# Shaping a nanobody against an SCP2 domain-containing protein

Our target was an SCP2 domain-containing protein, with this sequence: MVTPRYFPPKELLRSAAMSRSRDDIARLFPEMVARFDPQKAEGINANVQFDLAGENGGLYWLKIADQQATLGEGRIENPKMTVRGAADDFAALAHGELNPMQAFMSGRIKIQGDMGLALRFMNMFNLG

Our starting nanobody, numbered sequentially rather than by an antibody scheme, was: QLQLQESGPGLVKPSETLSLTCTVSGGSVSDSSAVWSWIRQPPGKGLEWIGHIDSSGKPDYNPSLKNRVTISVDTSKNQFSLKLSSVTAADTAVYYCARIGTEVFALPSRGQGTLVTVSS

Structure prediction before any mutation:
Amino acid sequence: MVTPRYFPPKELLRSAAMSRSRDDIARLFPEMVARFDPQKAEGINANVQFDLAGENGGLYWLKIADQQATLGEGRIENPKMTVRGAADDFAALAHGELNPMQAFMSGRIKIQGDMGLALRFMNMFNLG
Amino acid sequence: QLQLQESGPGLVKPSETLSLTCTVSGGSVSDSSAVWSWIRQPPGKGLEWIGHIDSSGKPDYNPSLKNRVTISVDTSKNQFSLKLSSVTAADTAVYYCARIGTEVFALPSRGQGTLVTVSS
């Protein structure tokens, strides 16, 4: 939340440098699911947790089962992997502005859990 | 201090096999808390994961490279290796070996990289 001295409506206080709104961040997940390639998810059954840091971050999850991807908000039980990063970095990934492998190798995105799944995840969603 | 060093030929002819070795020092390829990975970056493109091998010797490969990849480990030499068969010009890239920790959000470590050019 950022509040300059002069107080316009909250929507006018938003800027690219400040942060995206929580609704903007939440919309990234349906966009990611739209890129899902079922053929690359063959034999994969996994819960994936996303922990997005920052003012407008949050908890999101994906469930991959039967070559389908479904999403939700909050915490999911028994994730095979957890992805942690700043909400703005996640937006850059979703919009193709940041290469997922570069983000991981530089530490901008951190992953815990099944590394095989993590690395295949990029192919399932055509993220780079 | 952990160090990884890639070695192997810098020039490979089309249709042949690209072969690289990573020598690990300051750590062990038998470390059950890590996987040992190969990554590449073609000129002007982003980083691409090739595959990795765990401490039990079980590999996992990028499906986009299909069955052209073999990763193996030699615990007696503390090394792991990459073979990529049937190469084409599209396989020209800087190749990196890396250690990726499997525990709590560890940062990966990688070598300096080695350029491999596929050319006749």

Every structure you will meet here, and every gain, loss or tie in binding, was computed rather than measured.

## 1. E103N

Let's begin in CDR3, with the starting nanobody as the reference. After E103N, predicted binding deteriorated. Neither the glutamate nor the asparagine made steady contact with the target. Elsewhere, binder W49 and I100 picked up target R120 and L119, respectively, while binder F105 let go of target T82. Losing the negative charge may have mattered, but the contacts offered no clear explanation.

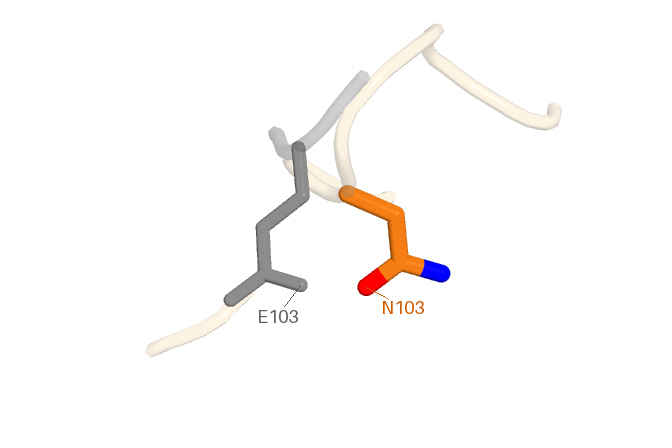
E103N, with no target residue near enough to draw; close-ups show old side chains in gray, new ones in orange and target residues in blue. In every panel, a dashed line is a polar contact in that particular model; a bond that most other predictions lack is treated as absent in the text.

## 2. V35S/A106G

Given V35S/A106G, the nanobody was expected to bind less strongly. Position 35, in CDR1, only grazed target M115 before and after, and position 106, in CDR3, had no stable partner either way. Serine might have suited the nearby methionine less well, or glycine might have loosened the loop. We couldn't separate the two, and neither was kept.

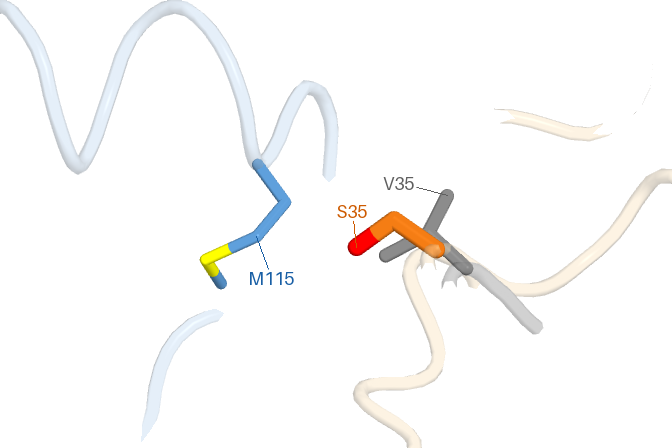
V35S beside target M115.

## 3. P108F

For the CDR3 mutant P108F, modelled binding was diminished. The proline had rested against F104 and M105 on a target helix, whereas phenylalanine reached only M105. Binder A106 gained target M115, but binder F105 lost target T82, I111 and Q112. That suggested the larger ring had shifted the loop, and the reference stayed as it was.

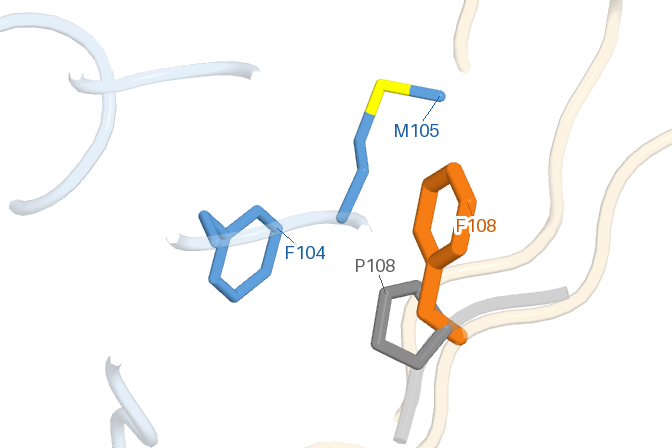
P108F with target F104 and M105.

## 4. P108M

What about a flexible side chain there? With P108M, the predicted complex seemed more loosely bound. Methionine met both target F104 and M105, as proline had, and the only loss was between binder F105 and target T82. So hydrophobic contact alone was apparently not enough. Proline also restricts the backbone, which may have helped hold CDR3 in shape, and it stayed in place.

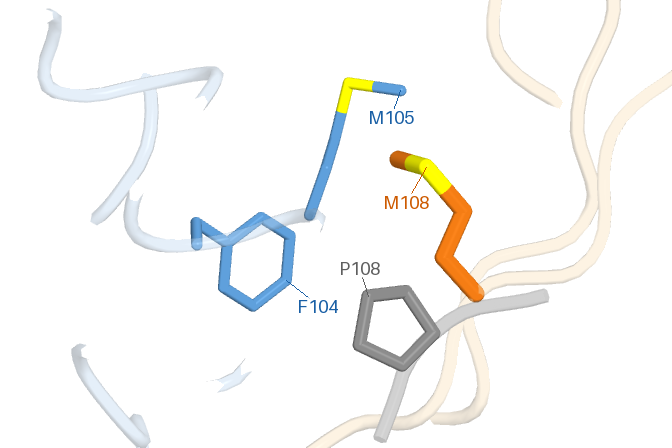
P108M with target F104 and M105.

## 5. T102S/F105E

After the CDR3 pair T102S/F105E, computed binding remained comparable. Binder T102 had brushed target G113 and M115, and binder F105 had lain across T82, R84, K110, I111 and Q112 on the target's strands. Neither replacement held a steady contact. Perhaps glutamate's attraction to the positive target R84 and K110 compensated from a distance, but the contacts didn't account for the tie. The reference was unchanged.

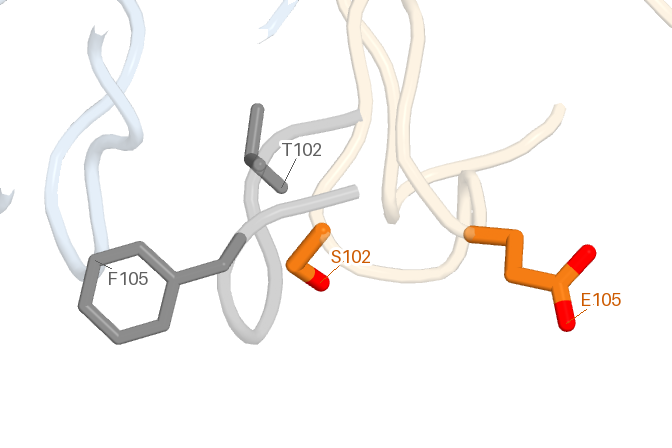
T102S/F105E, with the old binder superimposed on the new pose and no target residue near enough to draw.

## 6. F105T

Carrying F105T alone, the nanobody was predicted to bind just as strongly. Threonine gave up the ring's whole footprint on the target strands, while binder W49 gained target R120 and binder I100 gained target L119. Those gains may have offset the loss. In this background, then, position 105 seemed to need neither a ring nor a charge. The mutation was not carried forward.

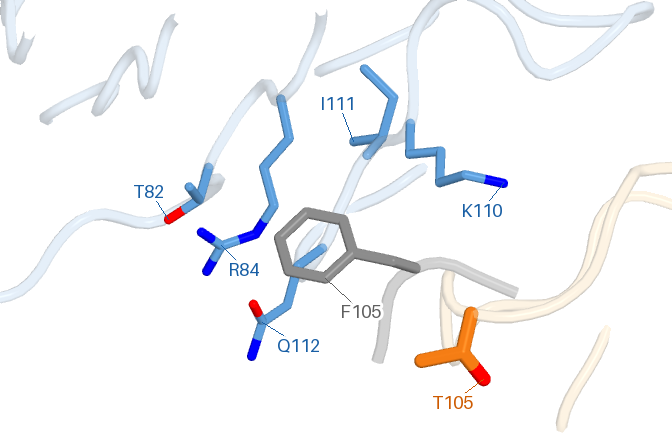
F105T with target T82, R84, K110, I111 and Q112.

## 7. A98D/I100L

For the mutant A98D/I100L, at the start of CDR3, predicted binding was greatly diminished. Binder A98 had lightly touched target M105, and binder I100 had sat against target F104 and M115. The mutant couldn't be placed reliably, so we had no new contacts to read. A charge beside this hydrophobic patch could have been costly, as could leucine's different branching. Both mutations were dropped.

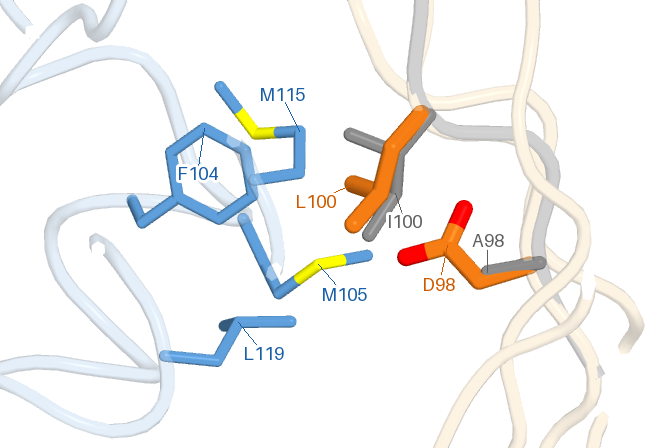
A98D/I100L laid onto the reference pose, with target F104, M105, M115 and L119.

## 8. P108Y

With P108Y, the modelled complex seemed far more loosely bound. Proline had fitted against target F104 and M105, but the tyrosine design had no trustworthy binding arrangement. As with phenylalanine and methionine, added bulk and lost backbone restraint were plausible causes. We still had the starting nanobody as our reference.

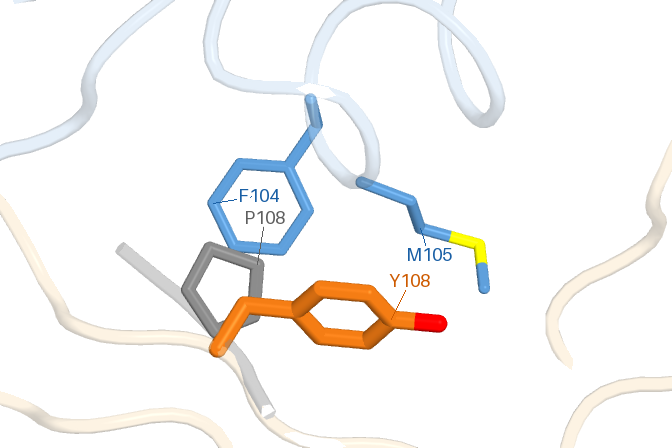
P108Y with target F104 and M105.

## 9. V104S

After V104S, in CDR3, predicted binding improved. Valine had pressed against Q112 on a target strand, while serine only skimmed target I111 and Q112. But notice what happened around it. Binder T102 formed a backbone-to-backbone hydrogen bond with target G113, and W49 in the binder's framework gained target M115 and A118. A less hydrophobic residue may have let the loop settle differently. This design became the reference.

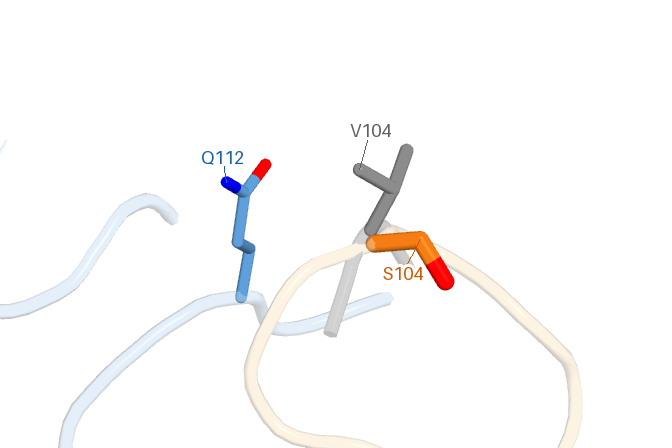
V104S beside target Q112.

## 10. F105N

With F105N added to that reference, the nanobody was expected to bind less strongly. Asparagine kept none of the ring's contacts with target T82, R84, K110, I111 and Q112. The new hydrogen bond from binder T102 went too, as did the new contacts of binder W49.

Remember that glutamate and threonine had been tolerated here. The ring may have mattered more once the binder had S104, or asparagine may simply have been a poorer substitute. Phenylalanine stayed.

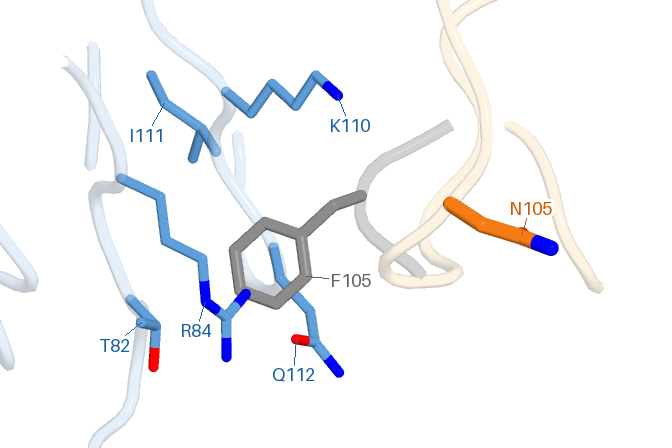
F105N with target T82, R84, K110, I111 and Q112.

## 11. T102N

For the CDR3 mutant T102N, computed binding was preserved. The backbone hydrogen bond to target G113 gave way to glancing contact with G113 and M115. Binder V35 and W49 lost target M115, and W49 also lost target A118. This was a useful caution: the very contacts that had arrived with V104S disappeared at no evident cost, so they probably weren't the whole story of that gain. The reference kept T102.

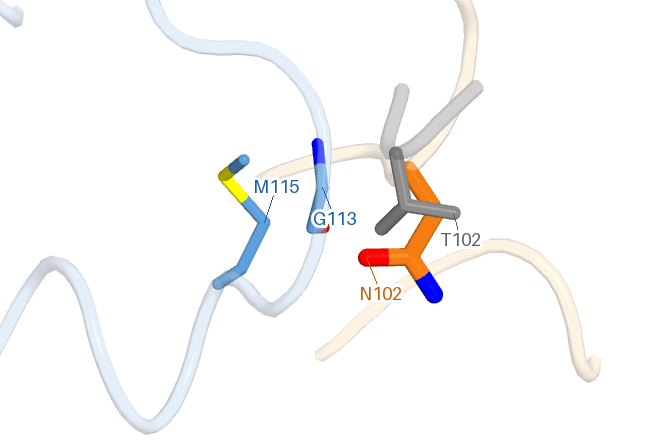
T102N with target G113 and M115.

## 12. E103D

With E103D, the predicted complex seemed more tightly bound. Glutamate had lacked a steady partner, whereas the aspartate residue made a backbone hydrogen bond with target Q112. Further along CDR3, binder L107 came against target S106.

Aspartate keeps the charge on a side chain one carbon shorter. Since the similarly sized but neutral asparagine had fared worse, albeit before V104S, both charge and length may have counted. Our reference now carried E103D/V104S.

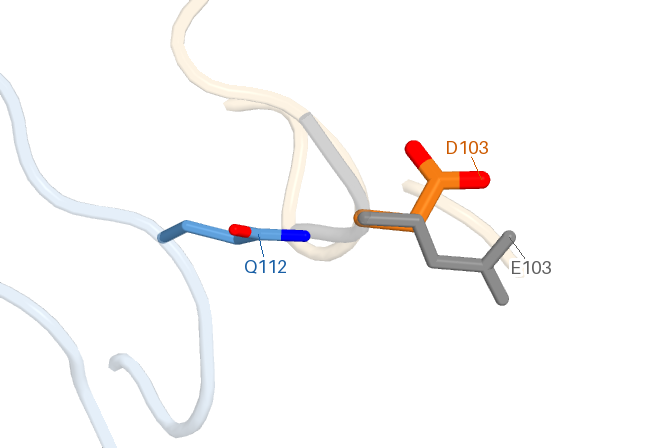
E103D beside target Q112.

## 13. G101D/L107P

After G101D/L107P, both in CDR3, modelled binding improved. Binder position 101 stayed peripheral, grazing target M115 as glycine and both I111 and M115 as aspartate. At binder position 107, leucine's contact with target S106 was exchanged for proline's contact with G107, in a target loop.

Removing a glycine and adding a proline both limit backbone freedom, so CDR3 may have been better prepared for its bound shape. Neither mutation was tested alone, and they entered the reference together.

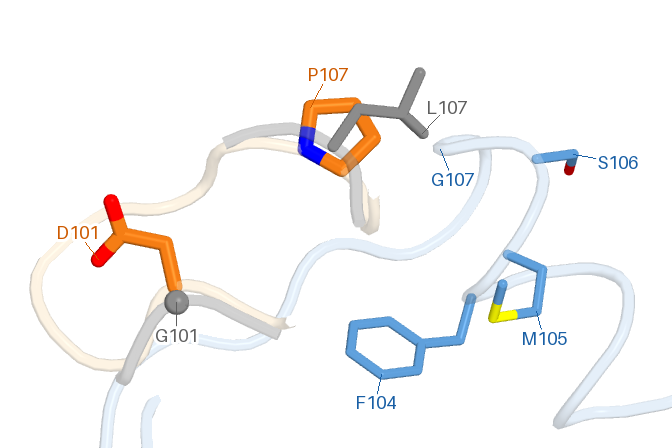
G101D/L107P with target F104, M105, S106 and G107.

## 14. D101I/S104T

Given D101I/S104T, the nanobody was predicted to bind just as strongly. Isoleucine lost aspartate's faint contacts with target I111 and M115, and threonine skimmed target I111 and Q112 as serine had. Outside CDR3, binder N62 gained target L119 and binder P63 gained target R120. Unless opposing effects cancelled, the charge at binder position 101 was dispensable and either small hydroxyl side chain suited position 104. The reference did not change.

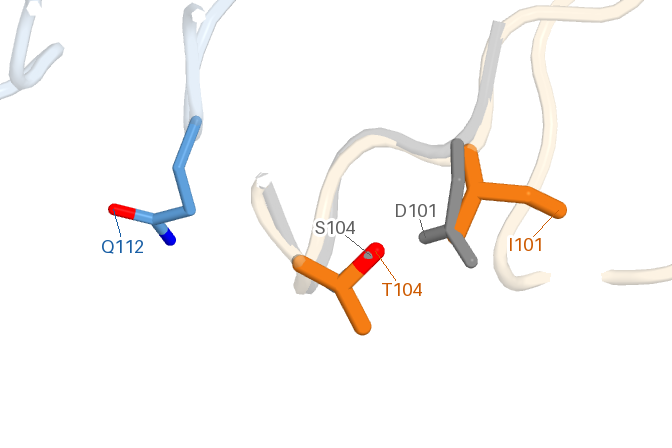
D101I/S104T with target Q112.

## 15. H52W/Y61M

Now to CDR2. For the mutant H52W/Y61M, predicted binding was diminished. Histidine had contacted target M115, and tryptophan spread over M115, G116 and L119. Binder position 61 only brushed target L119 either way. Binder D60 even regained a salt bridge with target R120 that the starting design had made, but binder W49 lost target M115.

The larger ring may have crowded W49, or the tyrosine may have been supporting the nanobody's own structure. The added contacts evidently weren't enough, and neither mutation was kept.

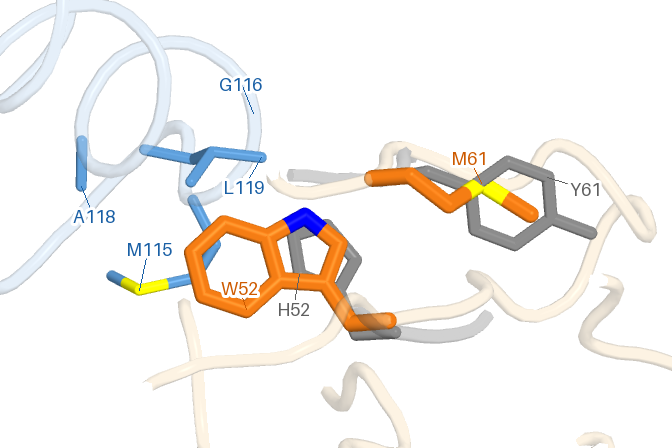
H52W/Y61M with target M115, G116, A118 and L119.

## 16. A98I/P108F

With A98I/P108F, near the two ends of CDR3, the computed complex seemed far more loosely bound. Isoleucine made fuller contact with target M105 than alanine had, but phenylalanine lost proline's hold on target F104 and M105. Binder W49 traded target M115 and A118 for R120. The backbone hydrogen bond between binder T102 and target G113 vanished, and another appeared between binder F105 and target I111.

This looked like a rearranged loop. It fitted our earlier experience at position 108, although A98I could have contributed, and the pair was discarded.

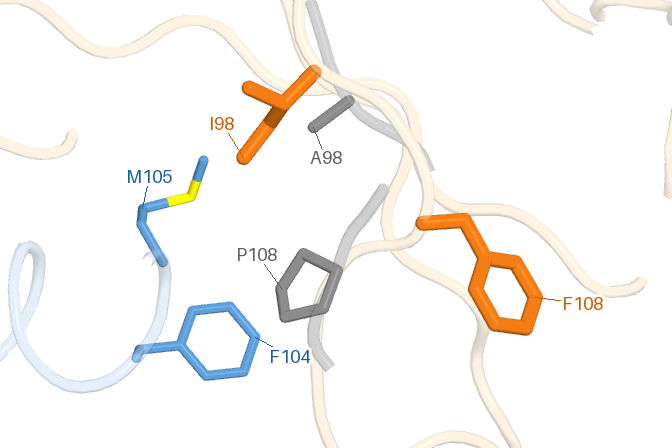
A98I/P108F with target F104 and M105.

## 17. V35M/D101W

After V35M/D101W, in CDR1 and CDR3, predicted binding deteriorated. Methionine lay against target M115, as valine did in the reference. Tryptophan, for all its size, only grazed that residue and lost aspartate's light touch on target I111. The salt bridge from binder D60 to target R120 returned, but binder W49 lost target A118 and binder P107 lost target G107. The extra bulk may have disturbed the surrounding fit, and the reference stood.

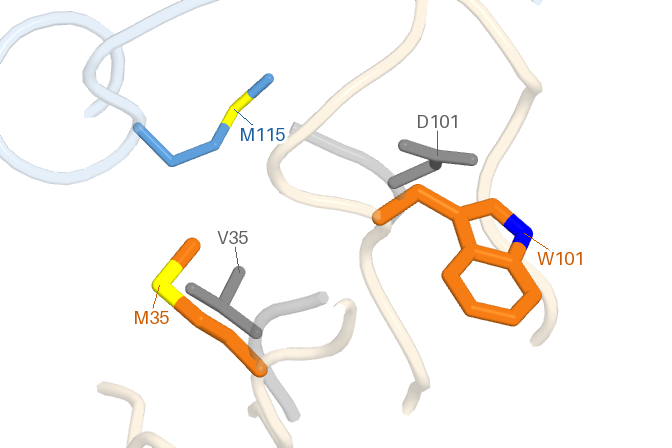
V35M/D101W with target M115.

## What this target wants from a binder

The best of the series was design 13, carrying G101D/E103D/V104S/L107P. It was predicted to bind far better than the starting nanobody, with a confidently modelled interface.

Here is its sequence: QLQLQESGPGLVKPSETLSLTCTVSGGSVSDSSAVWSWIRQPPGKGLEWIGHIDSSGKPDYNPSLKNRVTISVDTSKNQFSLKLSSVTAADTAVYYCARIDTDSFAPPSRGQGTLVTVSS

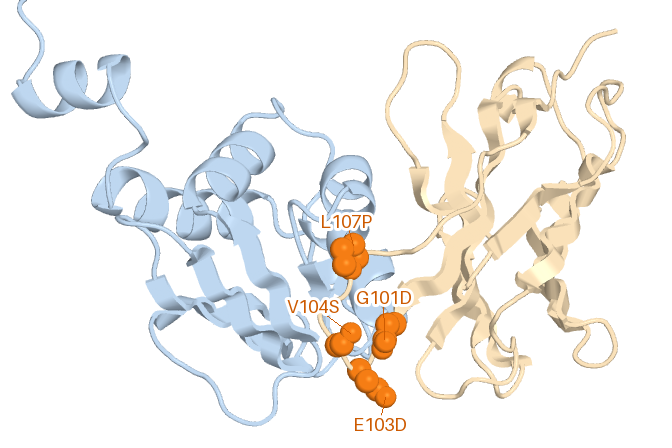
The whole final complex, with the target in pale blue, the binder in pale orange and the side chains of G101D/E103D/V104S/L107P as orange spheres.

So what should you take away? The predictions favored a largely hydrophobic surface against the target's helices. Binder framework residues I39, L47 and R110 gathered around target M105, while binder W49 spanned target M101, M115, A118 and L119. Binder V35, H52 and I100 also met target M115, and binder I100 and P108 met target F104. Those framework positions were never mutated, so their importance was inferred from contacts alone.

In CDR3, the predictions favored a short acidic residue at 103, a small hydroxyl side chain at 104, proline at 108, and proline at 107 together with a replacement for glycine at 101. Binder T102 offered its backbone to target G113, and binder F105 covered the target strands, although each could be replaced in some setting without a predicted loss.

The predictions argued against larger residues at binder position 108, and against asparagine at 103 or 105. They also disfavored the pairs that replaced binder A98 or V35, or put tryptophan at 52 or 101, though no single mutation could be blamed in those. Overall, they favored a compact and probably well-restrained CDR3 over added bulk at the interface.